A nanobody against the archaeal signal recognition particle 19 kDa protein

Target sequence: MPKGDRPIVLYPAYFDAARSRAEGRRVPKKASVDSPTVEQIAAAAKALGLQPTIEEGKAFPSSPWKREGRVLVRADYYKTSVVKKVGERLRASR

Starting nanobody (VHH): QVQLVETGGGLVQPGGSLRLSCTASGFTFSKYAMNWVRQAPGKGLEWLSGIDHDGDILYYADSVKGRFTISRDNAKNTLYLQMNSLQPDDTAVYFCAKDKEPESGSYSLDGLDIWGQGTQVTVSS

Co-folded model of the target and the binder:
Amino acid sequence: MPKGDRPIVLYPAYFDAARSRAEGRRVPKKASVDSPTVEQIAAAAKALGLQPTIEEGKAFPSSPWKREGRVLVRADYYKTSVVKKVGERLRASR
Amino acid sequence: QVQLVETGGGLVQPGGSLRLSCTASGFTFSKYAMNWVRQAPGKGLEWLSGIDHDGDILYYADSVKGRFTISRDNAKNTLYLQMNSLQPDDTAVYFCAKDKEPESGSYSLDGLDIWGQGTQVTVSS
Repeated sequence: MPKGDRPIVLYPAYFDAARSRAEGRRVPKKASVDSPTVEQIAAAAKALGLQPTIEEGKAFPSSPWKREGRVLVRADYYKTSVVKKVGERLRASR
Repeated sequence: QVQLVETGGGLVQPGGSLRLSCTASGFTFSKYAMNWVRQAPGKGLEWLSGIDHDGDILYYADSVKGRFTISRDNAKNTLYLQMNSLQPDDTAVYFCAKDKEPESGSYSLDGLDIWGQGTQVTVSS
């Protein structure tokens, strides 16, 4: 079966324990990690069977001065499910 | 006070073109992905296309890929849908809709929170 092609962008802010939800965190704080990087997020996505692409130098829009990058996956899943699973995988690898 | 207002609908002949506009107010338009959705008579909602907050990422449903083009002008708080090669089965009310979460889009119906009133597009010979 061909893979789905819905673009799903994952920012480090989504998983960062140091950020509030207003600052961009999208997982519960107890399911978040300290100082997540795009390399760690891509590794987690790859471990879940996704095909991540790292886009370096991209800033989270609410923090345009922090050019932490982002991870793009294309998958036939809803974004909220991917964010949850990647967060769980990041947490498990700490 | 969040509001989305669609314009540009109307009656067009098969093979024709229309450009829909959606003007946003009451929120920071440039922070959110935006979407077009339609509802044909007697049918459910069909997600058509989405565009990320800065226009960098676009996505289209197979039914409109190649015929419709989504774009945005963040300086004007406006979302667009250029519709080409229209056919009778494109007849529908067309809605613009805002993603619930800022930044990048969900590209799905259940990721949307604020909808416009819709604009009627009728394709008829």

The site on this signal recognition particle protein combined charged side chains with prolines and aromatic rings. In the binder's CDR2, H53 rested on target P61, D56 formed salt bridges with target K58 and R70, and I57 and Y59 lay against the target's D5 to P7 stretch. Binder K65, in the framework, paired with target D5. CDR3 spread across the site, from target R26, F60 and P61 to R6, V9, Y78 and K79.

All structures were computer models, and effects on binding were predicted from them rather than measured. Each round altered the baseline, the best design up to that point, and was compared with it. Residues are numbered sequentially along each chain, without an antibody numbering scheme.

Round 1 combined G105->M and S108->F in the binder's CDR3. G105 had only grazed target P7 and K79, while S108 had rested on target Y78. The pair was predicted to be severely damaging and was dropped. No reliable pose emerged, and neither change could be blamed individually.

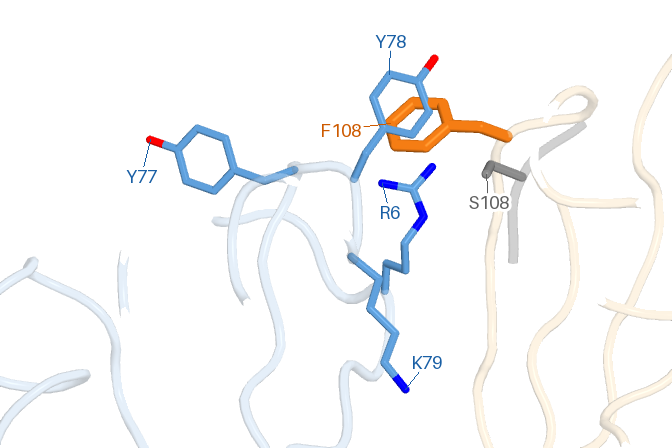
S108->F overlaid on the earlier pose, with the old side chain gray, the new one orange, and target R6, Y77, Y78 and K79 blue. The close-ups each come from a single predicted structure, whose polar contacts are dashed; the text goes by what most predictions agree on, which may be fewer bonds.

Round 2 made the change E101->Q in CDR3, where the glutamate had lain against target R26. It was predicted to be highly damaging, and the binder could not be placed with confidence. Glutamine keeps nearly the same shape, so the negative charge beside the arginine probably mattered.

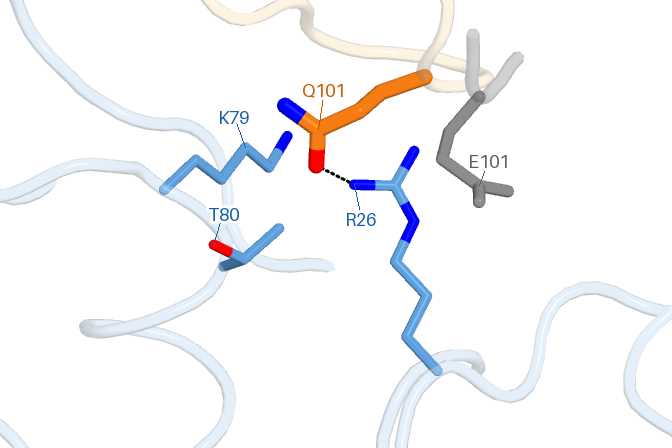
E101->Q with target R26, K79 and T80.

In round 3, Y59->N accompanied E101->G. Binder Y59 had covered target D5, R6 and P7 and hydrogen-bonded to D5, and E101 had touched target R26. Together the changes were predicted to be very damaging. The pose became uncertain, perhaps because two separate parts of the interface lost side-chain surface at once.

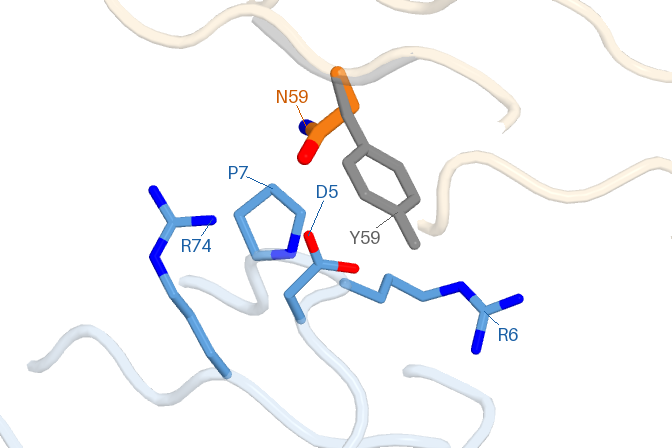
Y59->N on the earlier pose, near target D5, R6, P7 and R74.

Round 4 introduced S104->Y in CDR3. The serine had touched target V9 and hydrogen-bonded to target K79 through both backbone and side chain. Tyrosine was predicted to be strongly damaging. Loss of the serine's side-chain bond may have contributed, although there was no dependable pose to show it.

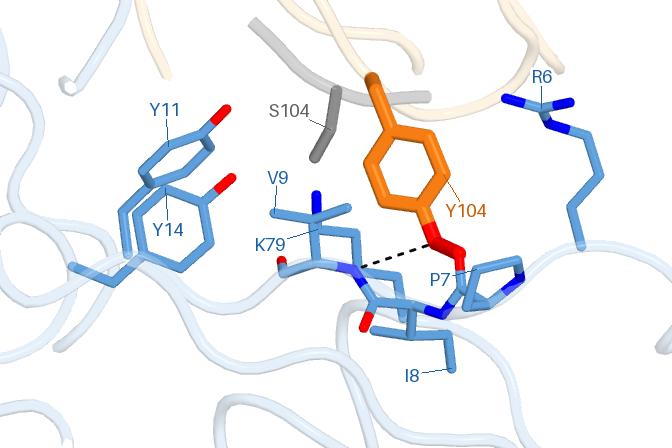
S104->Y with target V9, Y11, Y14 and K79.

Round 5 replaced the same serine, the partner of target K79, through S104->E. This was predicted to be severely damaging and left the pose unresolved. A nearby lysine was apparently not enough to make an acid suitable at this position.

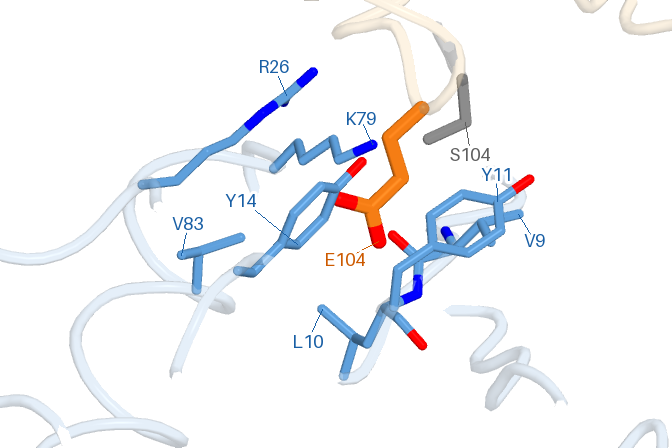
S104->E on the earlier pose, among target V9, Y14, R26 and K79.

With Y59->R, round 6 exchanged the CDR2 ring that had covered target D5, R6 and P7. The change was predicted to be highly damaging, and no credible complex resulted. Arginine could in principle pair with target D5, but it may have been repelled by target R6 or packed less well than the ring.

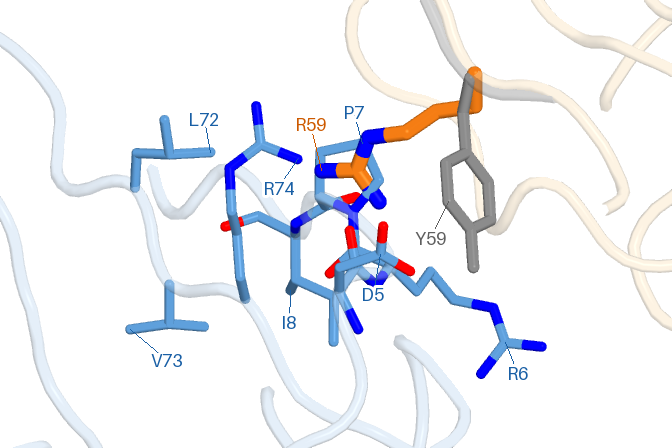
Y59->R on the earlier pose, near target D5, R6, P7 and R74.

Round 7 joined Y59->W, at the contact with target D5 to P7, to S108->L, at the contact with target Y78. The combination was predicted to be very damaging and gave no trustworthy pose. Either larger side chain might have crowded the interface, but their effects could not be separated.

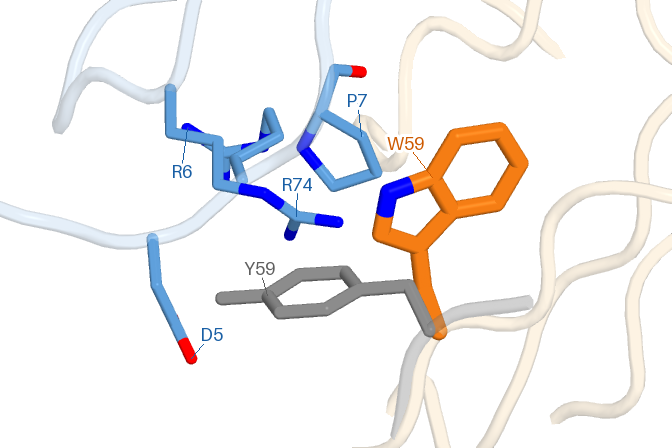
Y59->W on the earlier pose, beside target D5, R6 and P7.

Round 8 tested G105->Y, where the binder's glycine had made only glancing contact with target P7 and K79. Predicted to be strongly damaging, the change left no reliable contacts to inspect. A bulky, uncharged ring may have been a poor match for this spot.

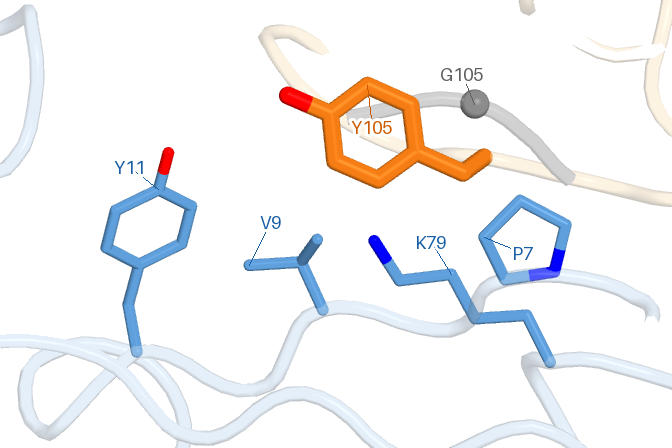
G105->Y on the earlier pose, with target P7, V9, Y11 and K79.

Round 9 brought D110->P to a CDR3 residue that had scarcely reached target Y78. It was predicted to be severely damaging, with no settled pose. So slight a contact did not explain the result; proline may instead have distorted the loop by restricting its backbone.

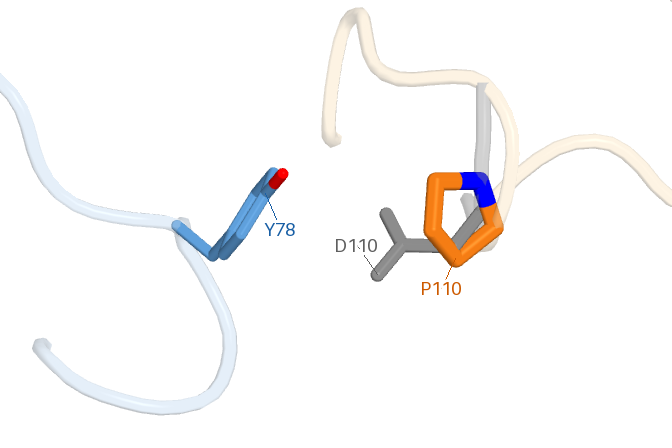
D110->P on the earlier pose, beside target Y78.

Round 10 paired K31->S in CDR1 with S106->R in CDR3. K31 had brushed target S62, and S106 had brushed target R6 and K79. The pair was predicted to be highly damaging, so the starting design remained the baseline. Placement was uncertain, and repulsion between the new arginine and those basic target residues was only one possible cause.

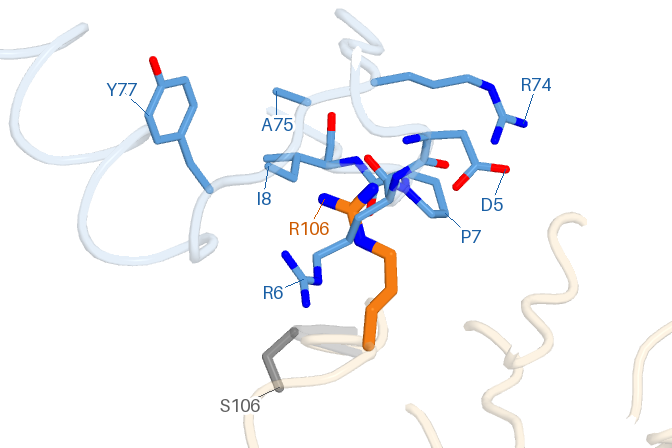
S106->R on the earlier pose, near target D5, R6, R74 and Y77.

Round 11 altered two CDR3 neighbours, S104->F and G105->E. The serine had touched target V9 and bonded to target K79, while the glycine had grazed target P7 and K79. The pair was predicted to be advantageous and entered the baseline. F104 nestled against target Y14, R26, K79, T80 and V83, a largely helical patch. E105 formed a salt bridge with target K79, touched target V9 and hydrogen-bonded to its backbone.

Elsewhere, binder E101 gained salt bridges to target R21 and R26, binder E103 traded its bridge with R26 for a backbone hydrogen bond to target Y14, and binder Y107 lost its backbone bond to target R6. Plausibly the ring buried nonpolar surface while the glutamate took over the lysine, though this round could credit neither alone.

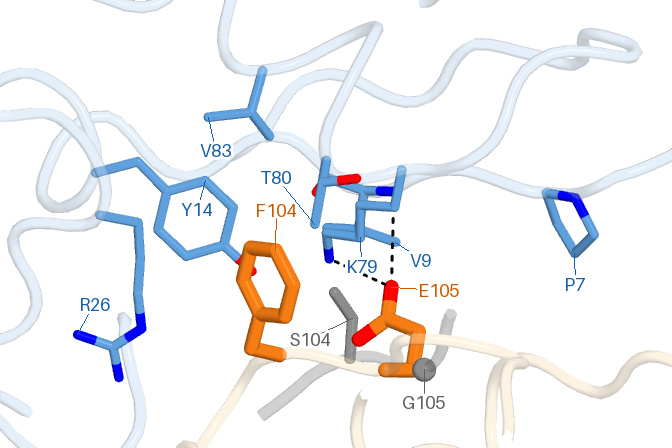
S104->F and G105->E with target V9, Y14, R26, K79, T80 and V83.

Round 12 applied E103->G in CDR3. The glutamate had leaned on target F60 and P61 and hydrogen-bonded to target S62, besides its backbone bond to target Y14. The change was predicted to be strongly advantageous and was carried forward. G103 kept only the bond to Y14, binder K31 settled onto target P61, and binder D56 no longer sat close to the like charge of target E55. Glycine may have let the loop seat more comfortably, while removing an acid that had lost its salt bridge.

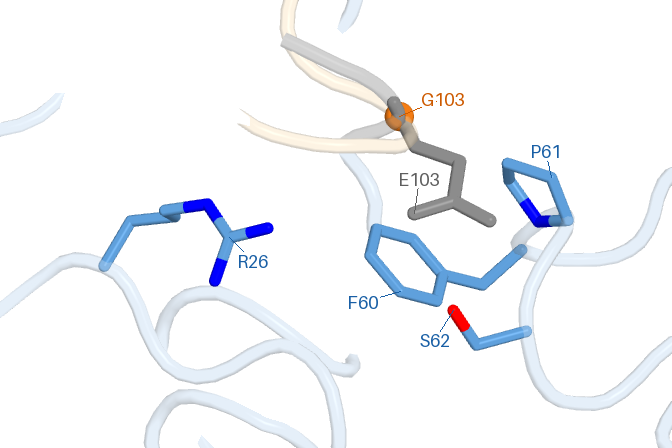
E103->G with target R26, F60, P61 and S62.

Round 13 combined G103->D with F104->S. The binder's glycine had bonded to target Y14, and its phenylalanine had occupied the patch around target Y14 and V83. These changes were predicted to be very damaging and yielded no convincing pose. Both the return of an acid and the loss of the ring could have contributed.

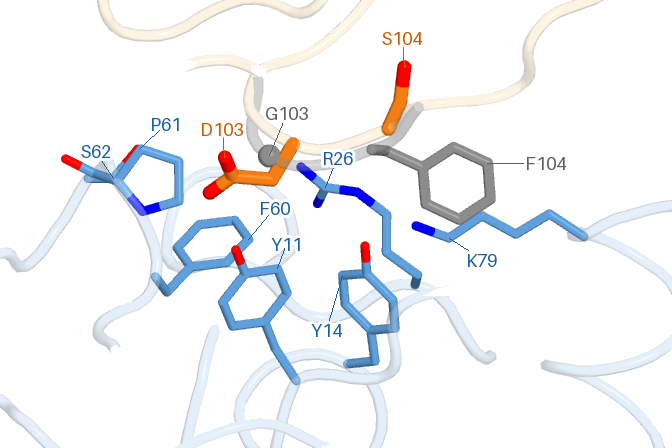
G103->D and F104->S on the earlier pose, near target Y14, R26, F60 and K79.

Round 14 made F104->S alone, at the contact with target Y14, R26, K79, T80 and V83. This reversion was predicted to be severely damaging. Serine offered only a backbone hydrogen bond to target K79, and a new bond from binder E105 to target Y11 did not compensate. The comparison isolated the phenylalanine and suggested that its packing was central to this baseline.

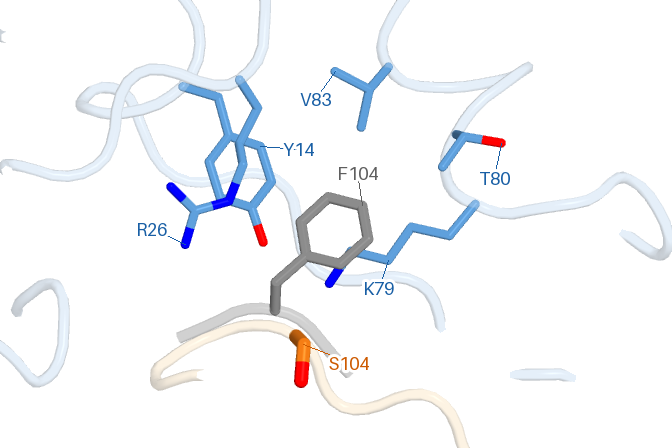
F104->S with target Y14, R26, K79, T80 and V83.

In round 15, F104->Y added a hydroxyl to the ring on that patch, and E105->G replaced the salt-bridge partner of target K79. The result was predicted to be highly damaging, with no reliable placement. Burying the hydroxyl or losing the bridge could have been responsible. Here, as in round 4, binder Y104 came with G105, so tyrosine was not cleanly compared with phenylalanine.

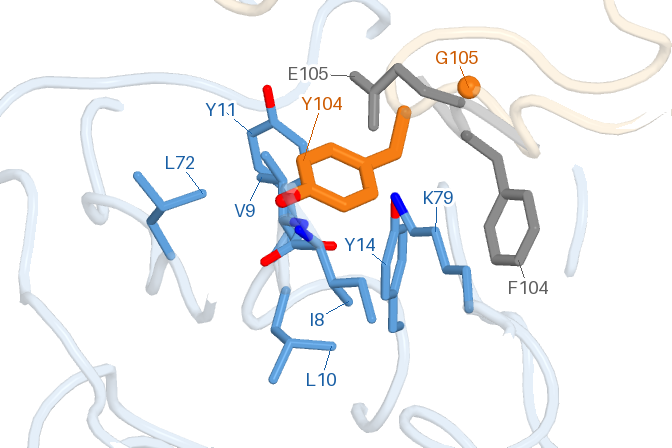
F104->Y and E105->G on the earlier pose, near target V9, Y11, Y14 and K79.

Round 16 used E101->D to shorten the binder acid that bridged target R21 and R26. Although conservative, the change was predicted to be strongly damaging, and the pose was unresolved. Taken with the earlier glutamine result, this suggested that the position needed reach as well as charge.

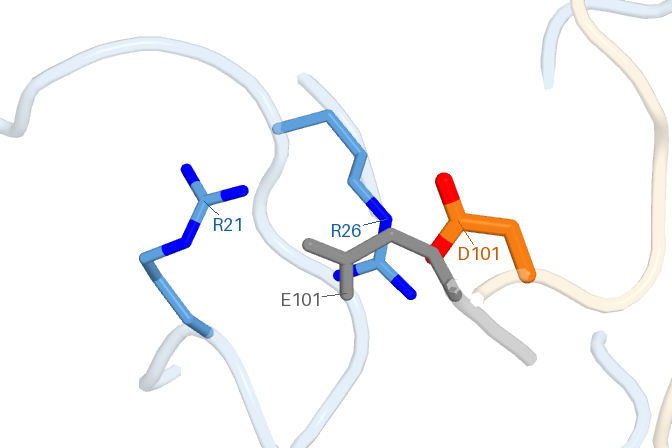
E101->D on the earlier pose, beside target R21 and R26.

Round 17 tried Y59->E in CDR2, where the tyrosine still lay across target D5, R6 and P7. Glutamate was predicted to be very damaging. It touched P7 and formed a salt bridge with target R74, but the bridges from binder K65 to target D5 and from binder E105 to target K79 disappeared, as did binder K31's contact with target P61. The new ion pair seemed to come at the cost of a wider shift.

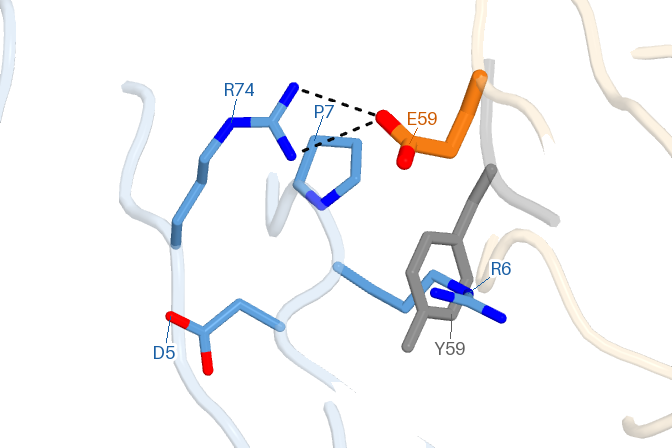
Y59->E with target D5, R6, P7 and R74.

Round 18 placed a small polar residue at the same contact with target D5 to P7, through Y59->S. It was predicted to be damaging, though less so than glutamate. S59 and the backbone of binder Y60 both hydrogen-bonded to the backbone of target D5. Binder W47 and I57 met target R6 and R70, respectively, while binder K31 left target P61. These gains apparently could not replace the ring's broad packing.

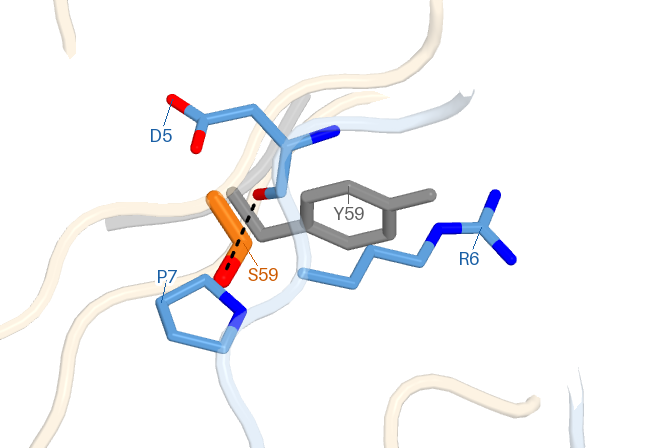
Y59->S with target D5, R6 and P7.

Round 19 made Y107->Q in CDR3, where the ring had rested on target R6 and P7. The change was predicted to be damaging and was not kept. Glutamine touched only R6, binder I57 lost target P7, and binder Y59 lost target D5 and R6. Y107 had probably helped to hold this target segment against CDR2.

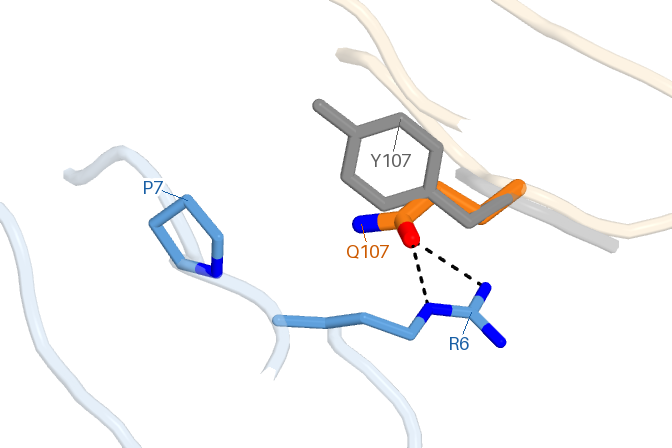
Y107->Q with target R6 and P7.

The best design overall came from round 12. Its changes, E103->G, S104->F and G105->E, were together predicted to be strongly advantageous over the start.

Final sequence: QVQLVETGGGLVQPGGSLRLSCTASGFTFSKYAMNWVRQAPGKGLEWLSGIDHDGDILYYADSVKGRFTISRDNAKNTLYLQMNSLQPDDTAVYFCAKDKEPGFESYSLDGLDIWGQGTQVTVSS

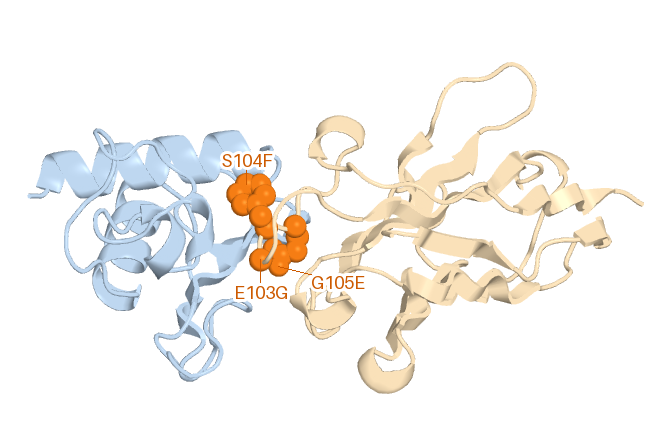
The whole final complex, with the target pale blue, the binder pale orange and side chains that differ from the start as orange spheres.

Against this target, the predictions favored a binder with phenylalanine at 104, packed on the patch around target Y14 and V83, and glycine beside it at 103. They favored glutamate at 101 to reach target R21 and R26. Glutamate at 105 paired with target K79, although its own contribution was never isolated. Binder tyrosines at 59 and 107 covered target R6 and P7. Supporting contacts, left untested, joined binder D52 to target R70, D56 to target K58 and R70, H53 to target P61, and K65 to target D5.

The predictions disfavored neutralizing or shortening binder E101, keeping an acid at 103, exchanging F104 for serine, replacing either of those tyrosines, and putting tyrosine at 105 or proline at 110. The target's basic surface did not reward acids everywhere: the modelled interface fared best when they met specific partners and the aromatic packing stayed intact.